Researcher: The target is a YqcC-like domain-containing protein from Shewanella.

Target sequence: MSLYTEKQLRLIEAELKRLQLWQDQPPSAEAMADPTPFACESMTFEQWLQFIFLPKMGEIIAVNGALPSQIALTPMAEHVWQGRAEMRVLITIINQLDEHLSGSN

Starting minibinder: MKKKLSKKVRKKVKKLKKAFLKSFDKGAEAAKELAEEEGTEEAIELYEAFKKAAKLDHDERFFQYSYIFKLIKKLLN

Modeller: All structures and binding outcomes here are predicted, not measured.

Researcher: What happens in the first trial, with F20R and L21Y in binder helix 1 and F62W and F63G in helix 4?

Modeller: The calculation strongly disfavors them. Originally, binder Phe20 and Leu21 rest on target Pro37 and Cys40, while Phe62 meets target Trp48, Phe53 and Lys56, and Phe63 meets target Met57, Ile60, Pro68 and Ile71. The mutant cannot be placed reliably. Glycine removes hydrophobic packing and tends to weaken helices, but any of these mutations could contribute.

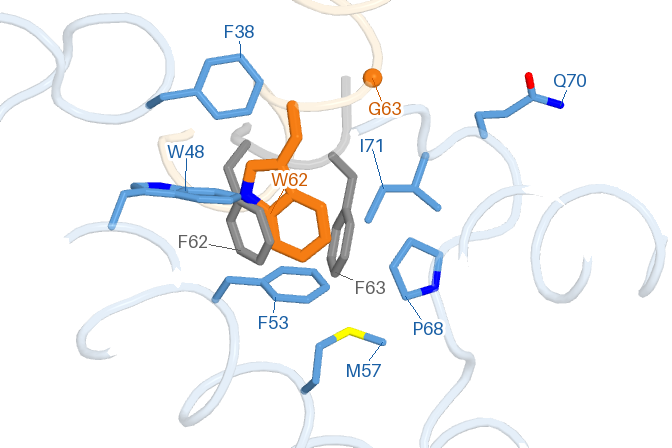
F62W and F63G near target Trp48, Phe53, Met57 and Ile71, with old side chains gray, new ones orange and target residues blue. Throughout, dashed lines are the polar contacts of just the one model drawn; the discussion ignores those that don't recur across predictions.

Researcher: And L21M, K52F, Y65W and F69A?

Modeller: This set is heavily disfavored, with no dependable bound arrangement. In the baseline, still the starting design, binder Lys52 in helix 3 hydrogen-bonds to target Gln70, Tyr65 lies on target Pro37, and Phe69 covers target Pro75, Met76 and His79. Phenylalanine cannot supply that hydrogen bond, and alanine offers little packing surface, so both losses may matter.

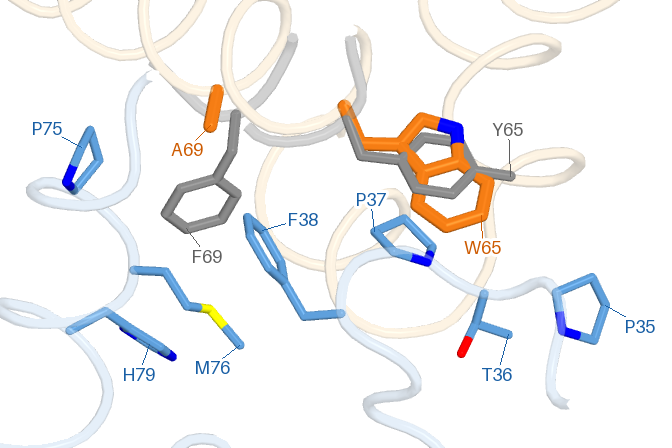
Y65W and F69A near target Pro37, Pro75, Met76 and His79.

Researcher: What does F69V do alone?

Modeller: It is strongly disfavored too, and the binder's position becomes uncertain. Valine is hydrophobic, but probably too short to replace the ring against target Pro75, Met76 and His79, and its branching suits a helix less well.

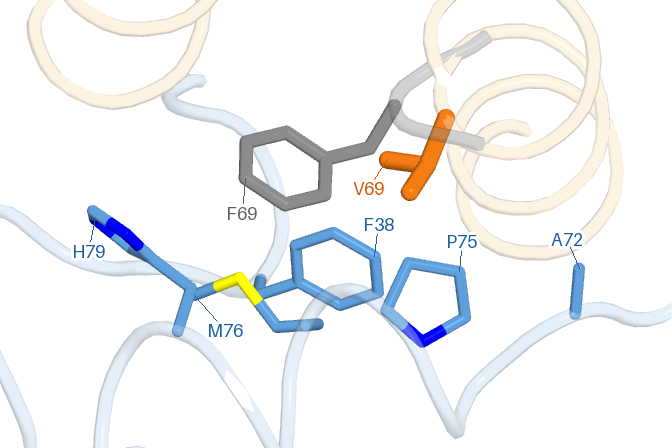
F69V beside target Pro75, Met76 and His79.

Researcher: How about Y65F, in the same helix?

Modeller: The calculation is indifferent, so the baseline keeps tyrosine. Either ring sits against target Pro37, suggesting that the aromatic face does the work and the hydroxyl adds little.

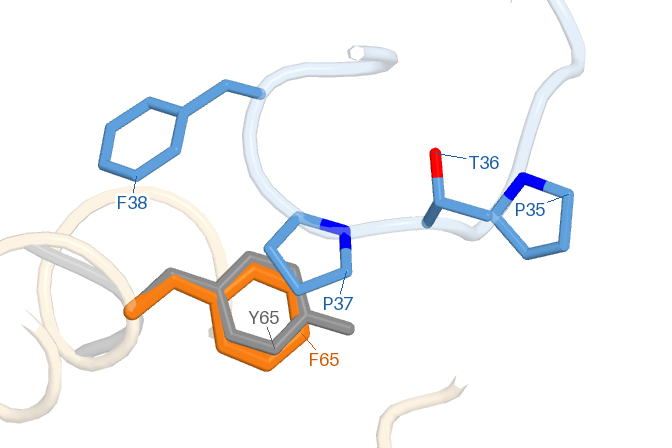
Y65F beside target Pro37 and Phe38.

Researcher: What comes of K22R, F62S, F63Y and K73R?

Modeller: They are disfavored by a wide margin, and no trustworthy complex emerges. Binder Lys22 only grazes target Thr36 and Glu41, as binder Lys73 does target Pro75 and His79. The phenylalanine replacements seem likelier causes: serine gives up a ring, and tyrosine brings a hydroxyl to a largely nonpolar patch.

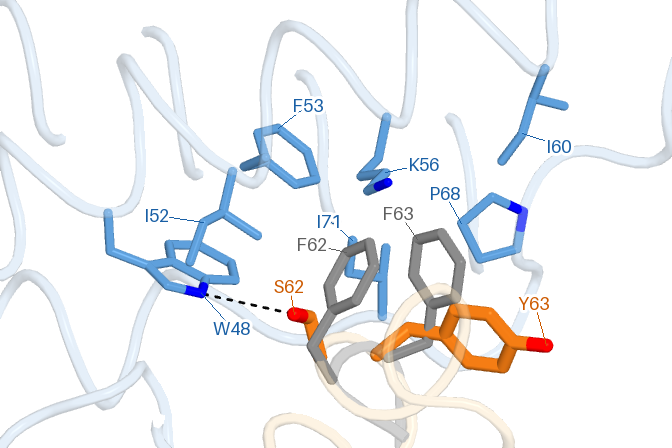
F63Y and F62S near target Trp48, Phe53, Ile60 and Ile71.

Researcher: What about F24A and E29K in helix 2?

Modeller: The calculation favors this pair, which becomes the baseline. Binder Phe24 hardly reaches target Pro37, yet the smaller Ala24 settles against it, and binder Leu21 gains contact with target Met76. Removing bulk may let the target loop sit closer. Binder position 29 has no lasting contact either way, though its charge reversal could still contribute.

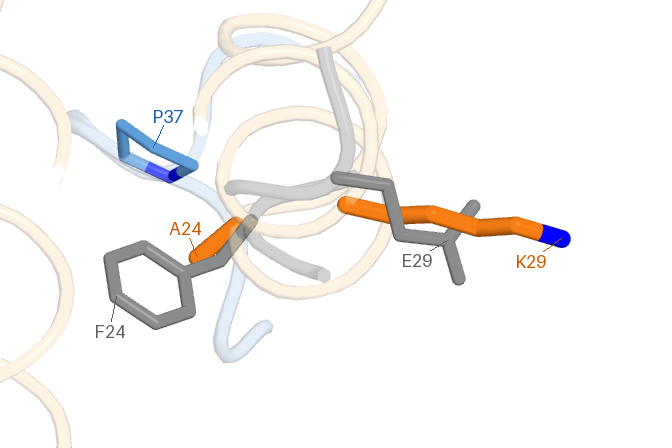
F24A and E29K with target Pro37.

Researcher: How do K22W and Y67F fare on that baseline?

Modeller: They are sharply disfavored and leave no reliable docking. Binder Lys22 lies at the edge, near target Thr36 and Glu41, and binder Tyr67 leans on target Gln70. Tryptophan may fit poorly at that polar edge, or the tyrosine hydroxyl may suit the glutamine; this trial cannot separate them.

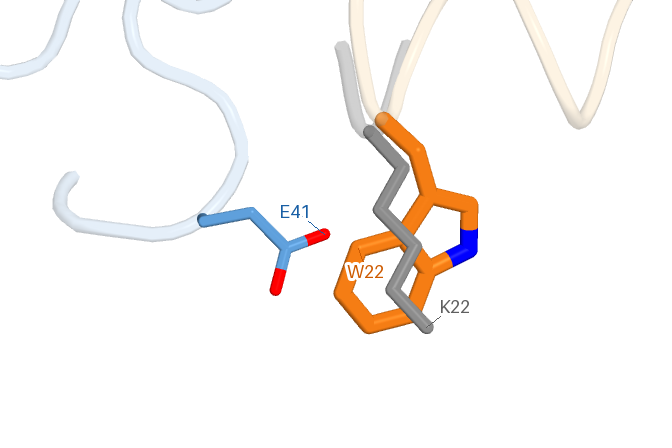
K22W near target Glu41.

Researcher: What does S66T do in helix 4?

Modeller: It is favored and carried forward. Like serine, binder Thr66 nestles against target Phe38 and Ala72 and hydrogen-bonds to the Ala72 backbone. Binder Leu21 now reaches Phe38 too. The added methyl plausibly tightens the packing while the hydroxyl keeps its partner.

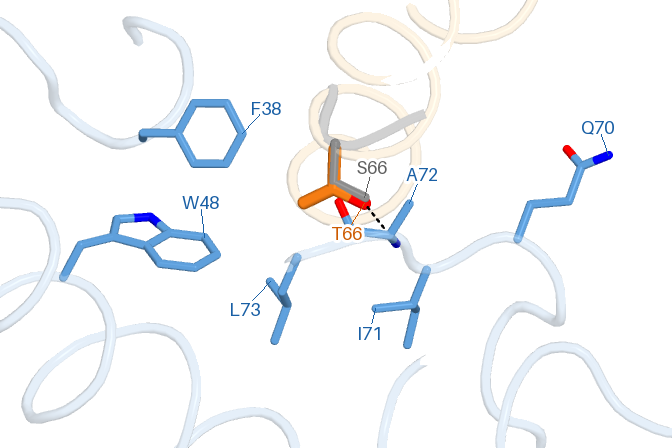
S66T among target Phe38, Ala72 and Leu73.

Researcher: And K22R by itself?

Modeller: The result is about level, so lysine stays. Arginine keeps the positive charge and the same glancing contact with target Thr36 and Glu41.

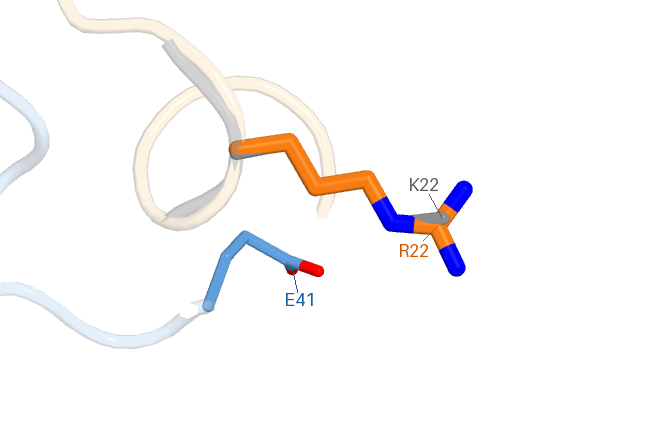
K22R near target Glu41.

Researcher: What about A54E in helix 3?

Modeller: It is neither favored nor disfavored, and is not kept. Neither side chain steadily engages the target. Binder Leu21 loses its contact with target Met76, apparently at little cost.

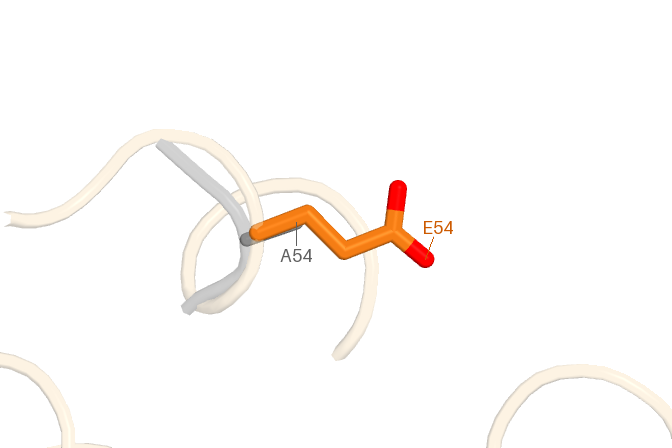
A54E, with no target residue close enough to draw.

Researcher: How does the calculation treat D59E with F62L, both in helix 4?

Modeller: It favors them, and both enter the baseline. Binder Phe62, by now against target Trp48 and Ile52, gives way to a leucine against Trp48 and Lys56, and binder Thr66 gains target Leu73. Binder Glu59 preserves the aspartate's salt bridge to target Lys56 but approaches the like charge of the target's own Glu59. The smaller leucine may seat the helix better, although neither mutation is tested alone.

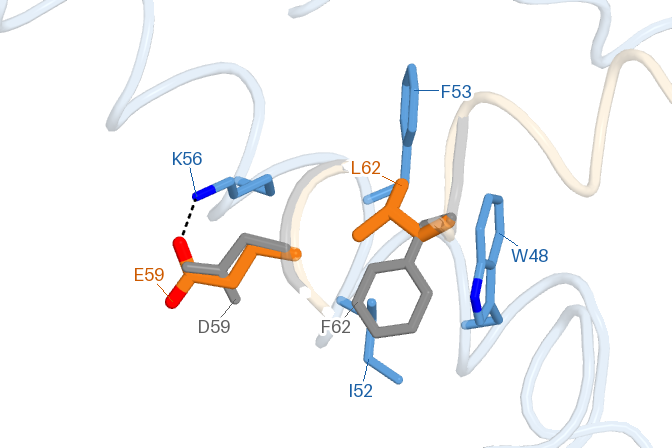
F62L and D59E near target Trp48, Ile52 and Lys56.

Researcher: What if T66S restores the serine?

Modeller: That is disfavored, so threonine remains. Serine retains the backbone hydrogen bond to target Ala72 and the packing against Phe38 and Ala72, but loses target Leu73. This supports the idea that threonine's methyl fills useful space.

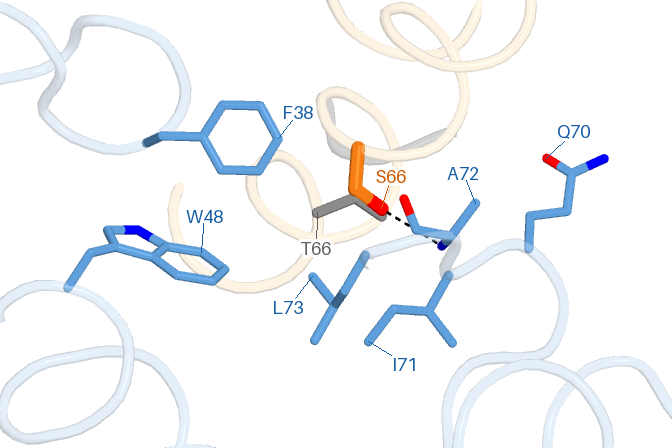
T66S among target Phe38, Ala72 and Leu73.

Researcher: And F63I?

Modeller: The calculation disfavors it. Binder Phe63 spans target Phe53, Lys56, Met57, Ile60, Pro68 and Ile71, whereas isoleucine holds only Phe53, Pro68 and Ile71. Binder Leu62 also loses target Trp48. A new hydrogen bond from binder Gln64 to target Gln70 apparently cannot make up for the ring's reach.

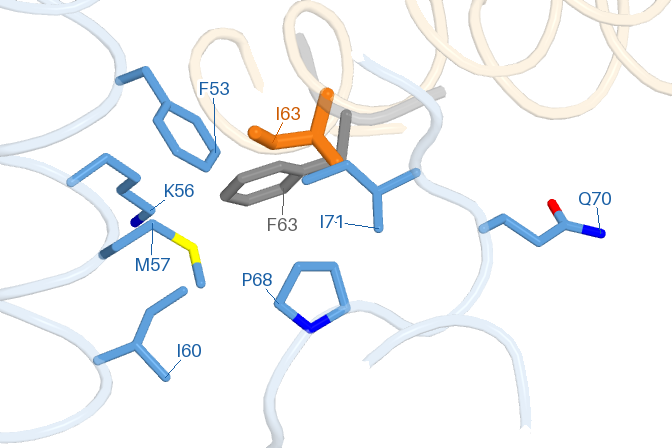
F63I among target Phe53, Met57, Ile60, Pro68 and Ile71.

Researcher: What follows from F20A, K22D, Y67F and K70R?

Modeller: The combination is strongly disfavored, with no credible placement on the target. In the baseline, binder Phe20 contacts target Pro37, Tyr67 contacts target Gln70, and Lys70 lies along target Ala72 and Pro75. Alanine removes a ring from the proline, and aspartate could repel target Glu41. Y67F is again accompanied by other mutations, so its own effect stays unknown.

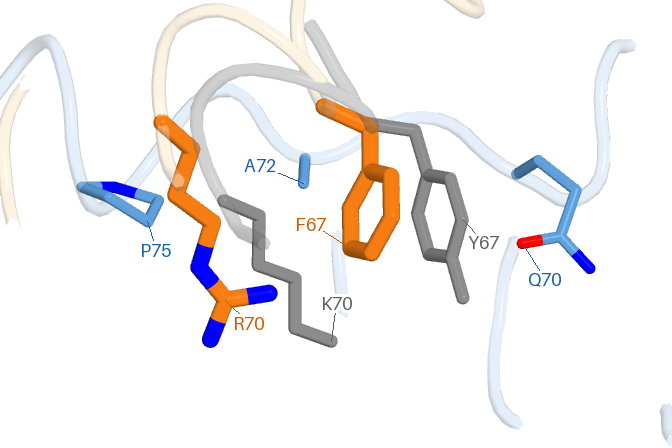
K70R and Y67F near target Gln70, Ala72 and Pro75.

Researcher: What about R10K and K22R in helix 1?

Modeller: They make no real difference, and the baseline stands. Both conserve charge. Binder position 10 has no persistent target contact, and position 22 still only brushes target Thr36 and Glu41.

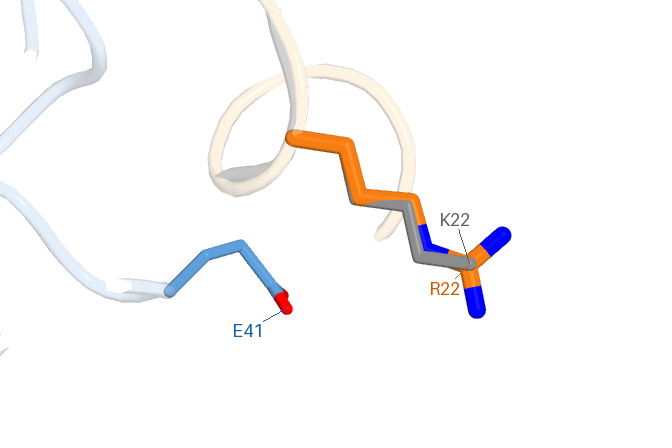
K22R beside target Glu41.

Researcher: How does K22R fare with D57P, E59D and K73M?

Modeller: This set is favored by the calculation and becomes the baseline. Binder Asp59 keeps the salt bridge to target Lys56 without the close approach to target Glu59, which may relieve repulsion. Binder position 57 makes no steady contact before or after, but proline might stiffen the loop leading into helix 4. Binder Met73 only skims target Pro75 and His79, as lysine does, and Arg22 remains peripheral. No single mutation can take the credit.

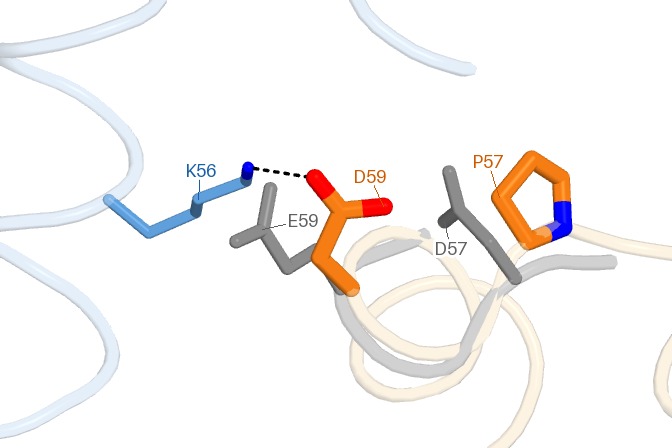
E59D and D57P with target Lys56.

Researcher: What do K17Q, L21F, L62W and Q64I give?

Modeller: A disfavored design, which is not kept. Binder Phe21 adds target Met76 to Phe38 and Cys40, and binder Trp62 spreads onto target Phe53, Met57, Pro68 and Ile71. However, binder Phe63 loses target Phe53 and Lys56, and binder Ala24 leaves target Pro37. The larger rings may displace well-seated neighbors. Binder positions 17 and 64 stay marginal, near target His79 and Gln70 respectively.

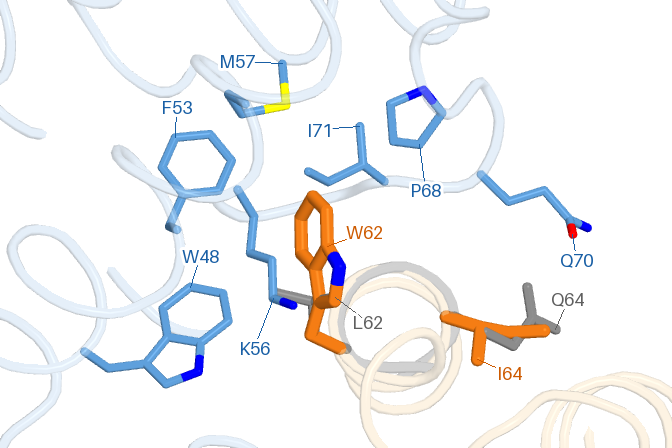
L62W and Q64I near target Trp48, Phe53, Met57 and Gln70.

Researcher: And L21V, K52Q, Q64N and T66Y?

Modeller: The calculation heavily disfavors these. Binder Tyr66 reaches target Phe45, Trp48 and Met76 but gives up the hydrogen bond to the Ala72 backbone. Binder Val21 loses target Cys40, and neither Gln52 nor Asn64 engages target Gln70. Although binder Phe20 and Tyr65 gain target Phe38, Ala24 parts from target Pro37 and Asp59 loses its salt bridge. The bulky tyrosine may shift the interface, trading specific polar contacts for extra packing.

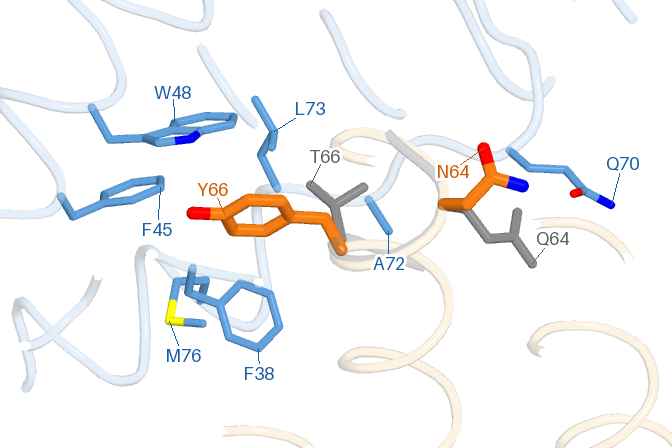
T66Y and Q64N near target Phe38, Phe45, Trp48, Gln70 and Ala72.

Researcher: Which design is best overall?

Modeller: The one carrying K22R, F24A, E29K, D57P, F62L, S66T and K73M. The calculation favors it far above the start, and its interface is predicted with confidence.

Final sequence: MKKKLSKKVRKKVKKLKKAFLRSADKGAKAAKELAEEEGTEEAIELYEAFKKAAKLPHDERLFQYTYIFKLIMKLLN

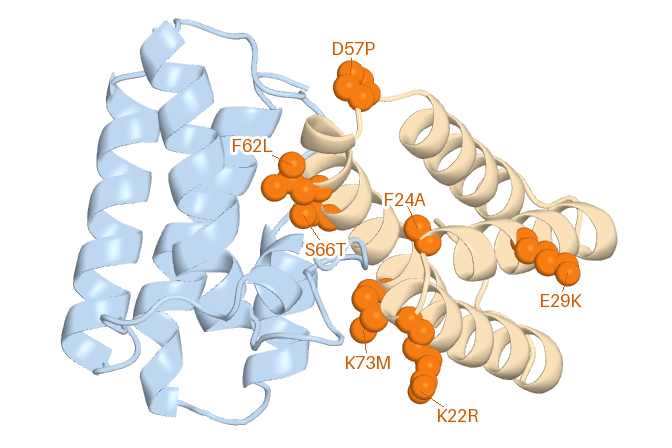
The final complex, with the target pale blue, the binder pale orange and side chains that differ from the start as orange spheres.

Researcher: What does this target want from a binder?

Modeller: The predictions favor a mostly hydrophobic face on binder helix 4. Phenylalanine suits position 63, spanning the target patch around Phe53, Met57 and Ile71, and position 69, covering target Phe38, Pro75, Met76 and His79. Threonine at 66 combines snug packing with a hydrogen bond to the target Ala72 backbone, and leucine at 62 fits beside target Trp48.

Around that core, the favored design meets target Pro37 with Phe20, a small Ala24 and a ring at 65, where tyrosine and phenylalanine fare alike. Binder Leu21 covers target Phe38 and Cys40, Lys52 and Tyr67 engage target Gln70, and Lys70 lies along target Ala72 and Pro75. A short acid at binder 59 pairs with target Lys56 while staying clear of target Glu59.

The predictions argue most directly against smaller branched residues at 63 and 69, and against trimming 66 to serine. Tryptophan at 62 and tyrosine at 66 also look unfavorable, though only in combined mutations. Conservative swaps at the edge do little alone, and extra bulk appears unhelpful when it costs neighboring contacts.